Interviewer: What surface does this 85-residue minibinder cover on its target, a PqqD family protein from Pseudomonadota?

The target is: MKDVPTIDATTRLRRKPGLVAADVADDAILLDIDSGYFFQLNRTGAKIWALVAEPQSLGAVCDHMANGFRVDPETCRSDVTEFVADLLERGVLEIEPV

The starting binder is: SRAGRLERVRQLLGRLARLEELTPEEIALDIYEIITNFFPGESVPPGRRYMVYRVDIERLEENRFNLRVENEYAVVSLVLEAIPQ

This is the structural model for those sequences.
Amino acid sequence: MKDVPTIDATTRLRRKPGLVAADVADDAILLDIDSGYFFQLNRTGAKIWALVAEPQSLGAVCDHMANGFRVDPETCRSDVTEFVADLLERGVLEIEPV
Amino acid sequence: SRAGRLERVRQLLGRLARLEELTPEEIALDIYEIITNFFPGESVPPGRRYMVYRVDIERLEENRFNLRVENEYAVVSLVLEAIPQ
């Protein structure tokens, strides 16, 4: 489909350096000045985004989200992984080297 | 209301026309206000976790800018002009 790298629970994620972010109510807004793309994340997206304020593994993000929601853990992992892959493709998240 | 939205736009135009004086966070918050005032419906539809907008700001003259904000449904294009005091 796309050139997005295969990611798994050990993949470490960080926010794009220089990305502008702010919280507005329960949502989050992101501005990538380099690209001119602006993102508005809803409550769930904002919670995932908050978990990568510092570099974090995908597995840890999934674990935190599963604890916060009454959702089947595999469904939660699938949903979080899909959202993270989208943000990686958009360039607002990056894979942190070991 | 329409009158309230129009006044808000005038305030935002004054701030955005001075982009060099705004912090990046102030710019992002101003863009958010444009989005909430001009795009219909909920910003992030049910079943989605985010909405993406393309934002272009082009200086036309010393005190004039073209601001364009676009998502998959609509585009807002505004010419911003600040009158120096």

Designer: It covers a largely hydrophobic sheet face, the sheet's edge and part of a neighbouring helix. The binder's second helix lies on the face, and its first strand pairs with the edge. All structures and binding effects here are computed, and none is measured.

Interviewer: Each variant is compared with the template, the best design so far. Binder Y50, in the first strand, touches target F39, L41, F83 and D86, hydrogen-bonding to D86. What does Y50T do?

Designer: It ranks lower. Of those partners, threonine keeps only L41, probably because it is too short to reach the target's helix.

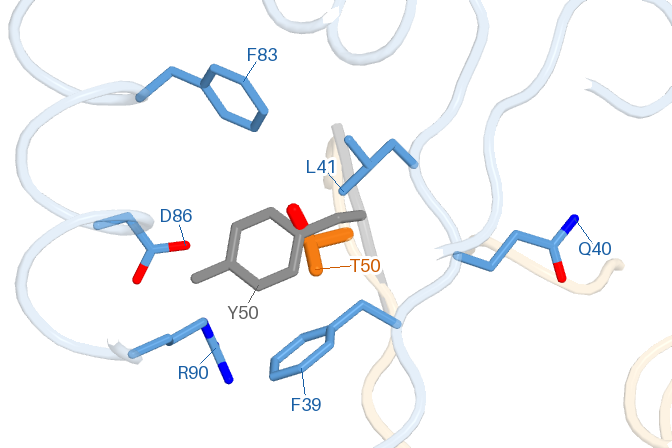
Y50T beside target F39, L41, F83 and D86, with the old side chain gray, the new one orange and target residues blue. Only one of the repeated predictions is pictured each time, with dashes for its possible hydrogen bonds; the text goes by what most predictions agree on, which may be fewer bonds.

Interviewer: And Y50R, at the same site?

Designer: Predicted affinity decreases sharply. Arginine touches target L41 and F83 and forms a salt bridge with D86, but sits near target R90. Charge repulsion and the missing ring may outweigh the bridge.

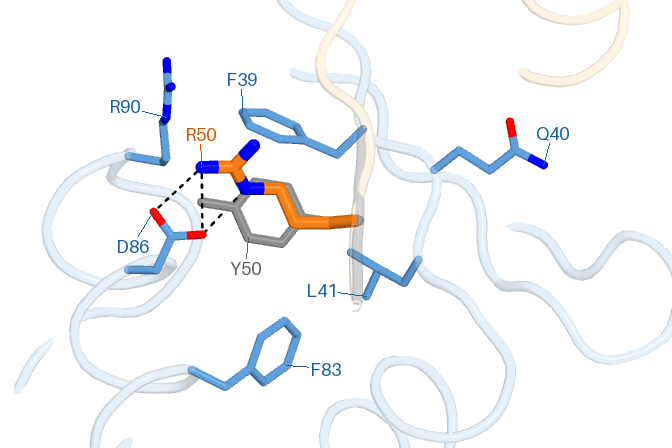
Y50R with target L41, F83, D86 and R90.

Interviewer: Along that strand, R54 rests on target Y37 and hydrogen-bonds to the backbone of S35. What about R54I?

Designer: The modelled interface deteriorates. Isoleucine still meets Y37, but its side chain cannot donate a hydrogen bond, which likely accounts for some of the loss.

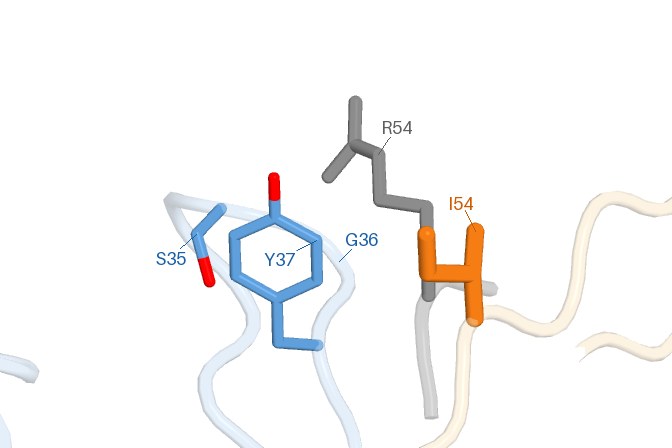
R54I with target S35, G36 and Y37.

Interviewer: L29, in the binder's second helix, only grazes target V24 and I29. How does L29F fare?

Designer: It ranks below the template. The ring lies against target A22, V24 and I29, while binder Y50 loses its hydrogen bond to target D86. Added bulk may disturb the fit elsewhere.

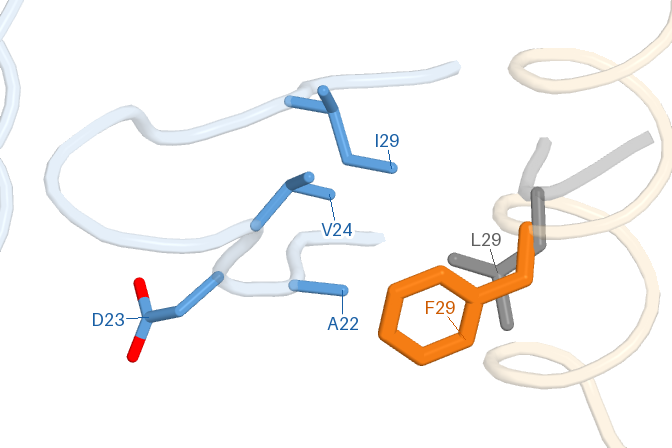
L29F with target A22, V24 and I29.

Interviewer: In the binder's loop, R48 makes a backbone hydrogen bond to target N42. What happens with R48S?

Designer: The ranking hardly moves, and the template stays. Serine keeps that bond, suggesting that the backbone matters more than the side chain here.

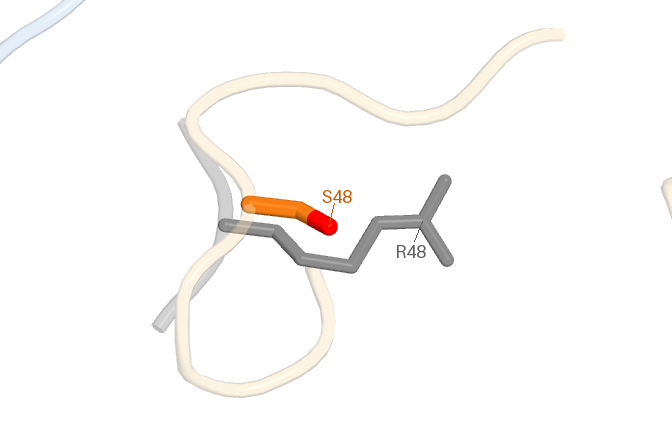
R48S, with no target residue close enough to draw.

Interviewer: Back at binder L29, with its light touch on the sheet, what about L29P?

Designer: Predicted affinity decreases. Proline just brushes target A22, and binder A28 and I31 both lose contact with target L31. Lacking an amide hydrogen, proline probably distorts the helix.

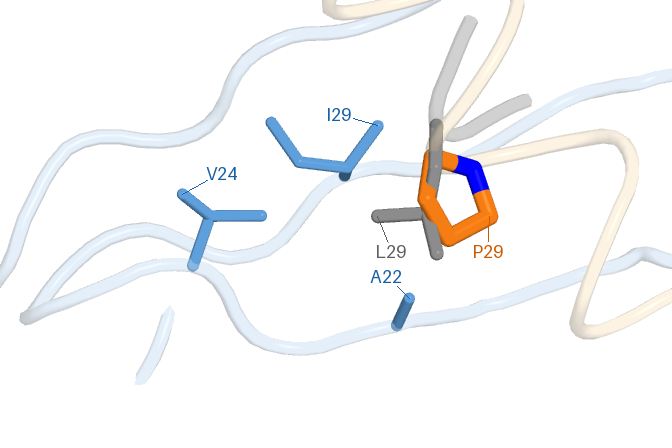
L29P with target A22, V24 and I29.

Interviewer: M51, in the binder's first strand, pairs backbone to backbone with target Q40. What does M51R do?

Designer: It ranks far lower. The pairing survives, and although binder S43 loses its hydrogen bond to Q40, so does the harmless R48S variant. The contacts don't explain this drop.

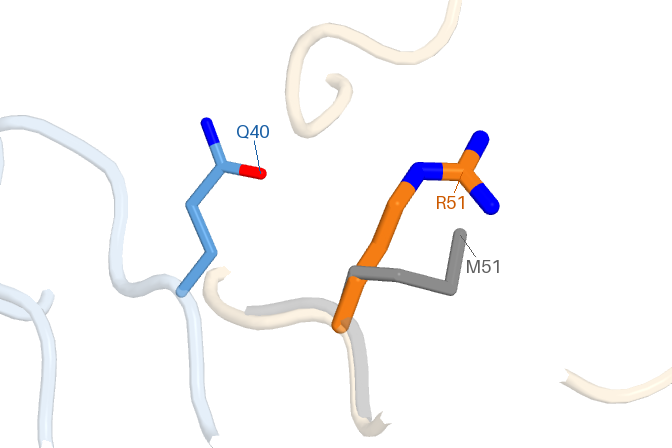
M51R with target Q40.

Interviewer: Binder loop residue R49 has a backbone bond with target N42, a salt bridge with D79 and contact with F83. And R49Y?

Designer: Predicted affinity is about the same, so arginine stays. Tyrosine keeps the backbone bond and lies against target T44, G45, I48, D79 and F83. Broader packing may offset the lost salt bridge.

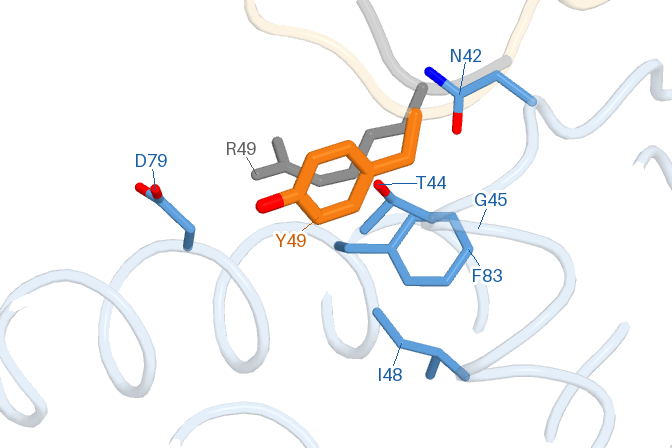
R49Y with target N42, T44, G45, I48, D79 and F83.

Interviewer: In the same loop, V44 sits against target Q40 and N42. How about V44T?

Designer: That swap ranks lower. Threonine scarcely reaches N42, and binder R48 loses its backbone bond there. A hydroxyl in place of a methyl may loosen the loop's seating.

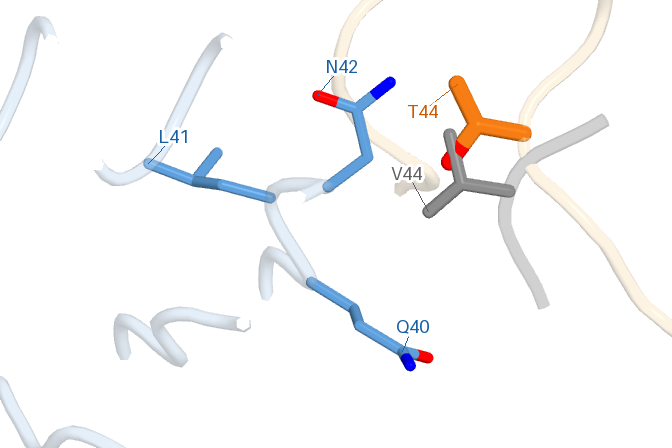
V44T with target Q40, L41 and N42.

Interviewer: I31, on the binder's second helix, contacts target L31 and F38. What follows from I31D?

Designer: The modelled interface deteriorates severely. No reliable binding arrangement emerges, so there are no new contacts to describe. Burying a charge against hydrophobic side chains is the likely cost.

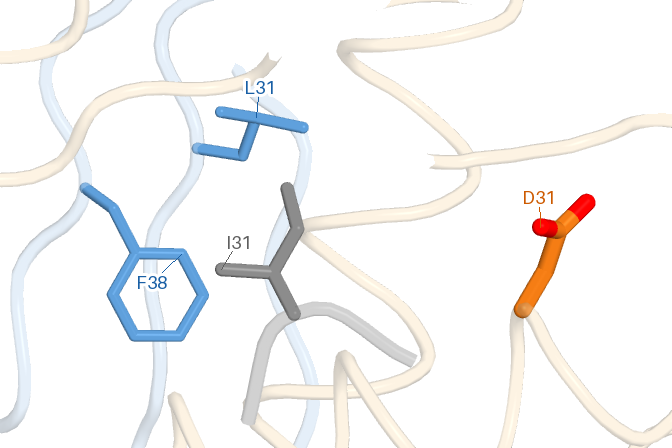
I31D laid onto the earlier design's pose, with target L31 and F38.

Interviewer: Binder strand residue Y53 both pairs with and leans against target F38. What does Y53F change?

Designer: Predicted affinity decreases. Both interactions remain, though binder Y50 loses its hydrogen bond to target D86. The hydroxyl seems useful, but the local contacts don't show why.

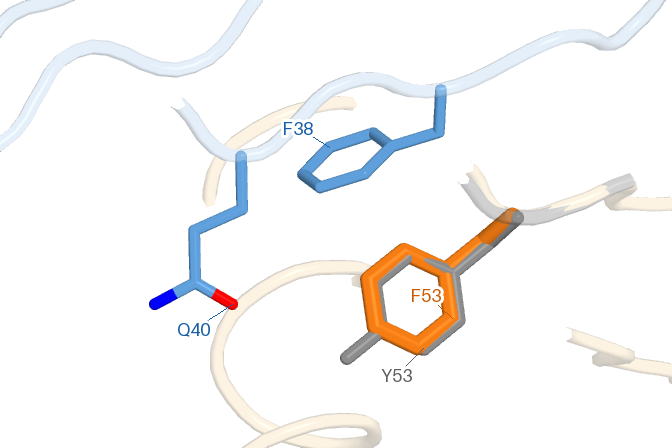
Y53F with target F38 and Q40.

Interviewer: Returning to binder R49, which meets target N42, D79 and F83, what about R49P?

Designer: It ranks lower. Proline retains the N42 bond and F83 contact but loses the salt bridge, apparently without the compensating packing that tyrosine offers.

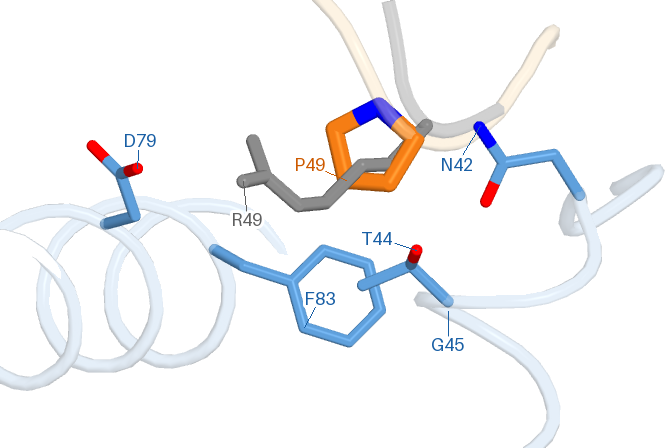
R49P with target N42, D79 and F83.

Interviewer: A28, in the binder's second helix, touches target L31. How does A28L fare?

Designer: The modelled interface improves, and this variant becomes the template. Leucine reaches target V20, A21, A22, I29, L30, L31 and F38. It probably fills a hydrophobic hollow that alanine leaves mostly empty.

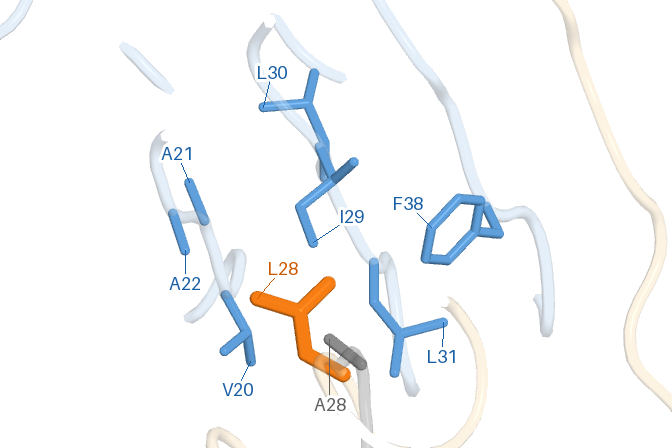
A28L with target V20, A22, I29, L31 and F38.

Interviewer: With L28 nestled among those residues, what does L28F do?

Designer: Predicted affinity decreases steeply, so leucine stays. Phenylalanine touches much the same patch, but both it and binder P24 lack contact with target V20, and binder Y32 loses target F38. The rigid ring may be too large to let the helix settle.

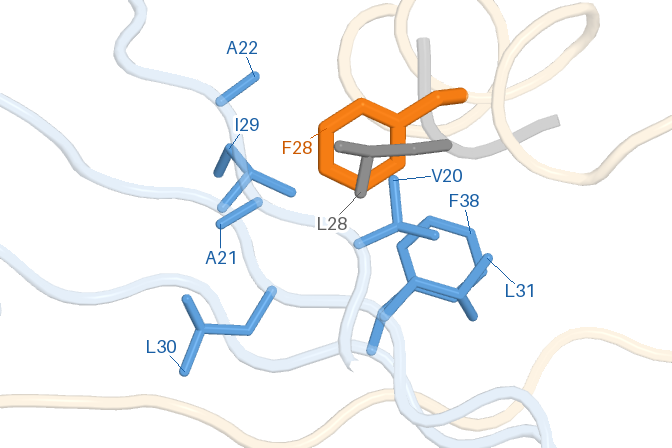
L28F with target V20, A22, I29, L31 and F38.

Interviewer: N66, in the binder's second strand, has no consistent contact with the target. What about N66H?

Designer: It ranks higher and joins A28L in the template. Histidine makes no lasting contact either, but binder I27 now touches target I33, and binder Y50 hydrogen-bonds to target R90. The effect is presumably indirect, by a route the contacts don't reveal.

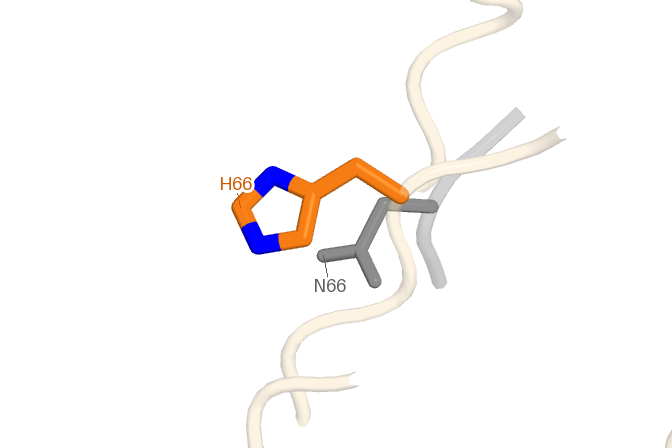
N66H, with no target residue near enough to show.

Interviewer: In this template, Y50 lies against target L41, F83, D86 and R90, with that bond to R90. And Y50M?

Designer: The modelled interface deteriorates. Methionine touches target L41, D86 and L87, losing F83 and R90. As with threonine and arginine, the likely shortfall is that it cannot supply both an aromatic ring and a far-reaching hydroxyl.

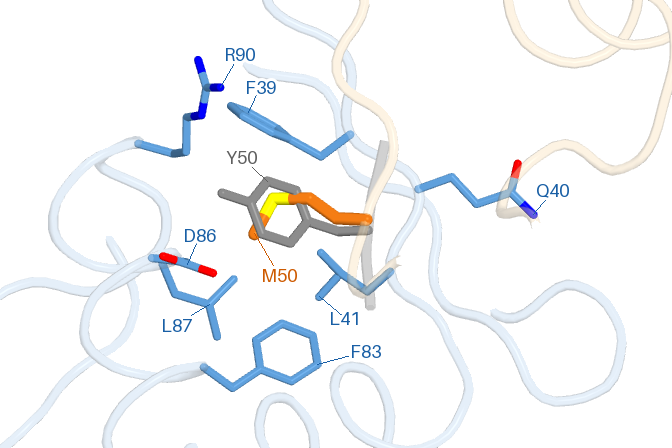
Y50M with target L41, F83, D86, L87 and R90.

Interviewer: Binder L19 sits in a loop with no regular target partner. What does L19P do?

Designer: The ranking is essentially unchanged, and the swap is not kept. Proline also stays out of the interface, and this loop seems to tolerate it.

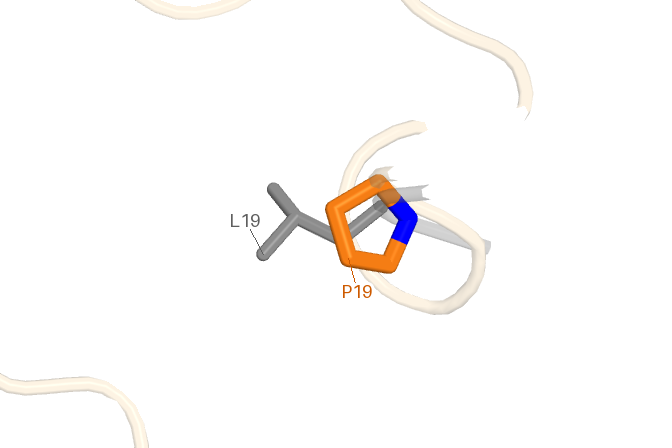
L19P, with no target residue within drawing range.

Interviewer: Which design ranks highest overall?

Designer: The one carrying A28L+N66H, which ranks far above the start and has a confidently predicted interface.

Its sequence is: SRAGRLERVRQLLGRLARLEELTPEEILLDIYEIITNFFPGESVPPGRRYMVYRVDIERLEENRFHLRVENEYAVVSLVLEAIPQ

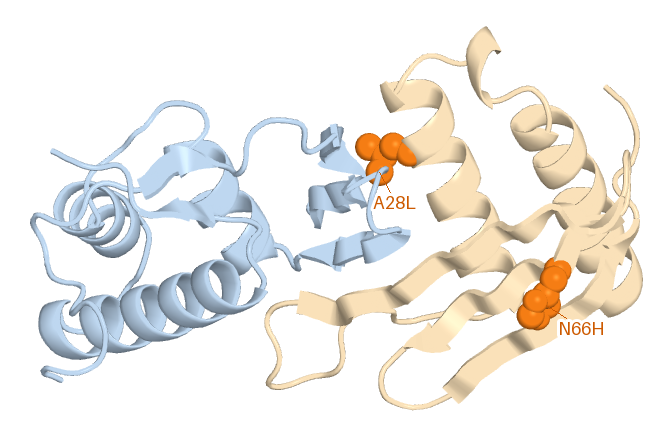
The whole final complex, target pale blue and binder pale orange, with the A28L+N66H side chains as orange spheres.

Interviewer: So what does this target want from a binder?

Designer: The predictions favor a hydrophobic helix face over target L31 and F38, with leucine at binder position 28 and isoleucine at 31. Beside it, binder M51, Y53 and V55 pair with the sheet's edge through their backbones. Side chains on that strand still matter: among those compared, tyrosine is preferred at 50 and 53, methionine at 51 and arginine at 54.

In the binder's loop, the predictions favor valine at 44 and accept arginine or serine at 48, and arginine or tyrosine at 49. Histidine at 66 appears to help from outside the interface. They disfavor a negative charge at binder position 31, arginine at 50 or 51, phenylalanine at 28 or 29, and proline at 29 or 49.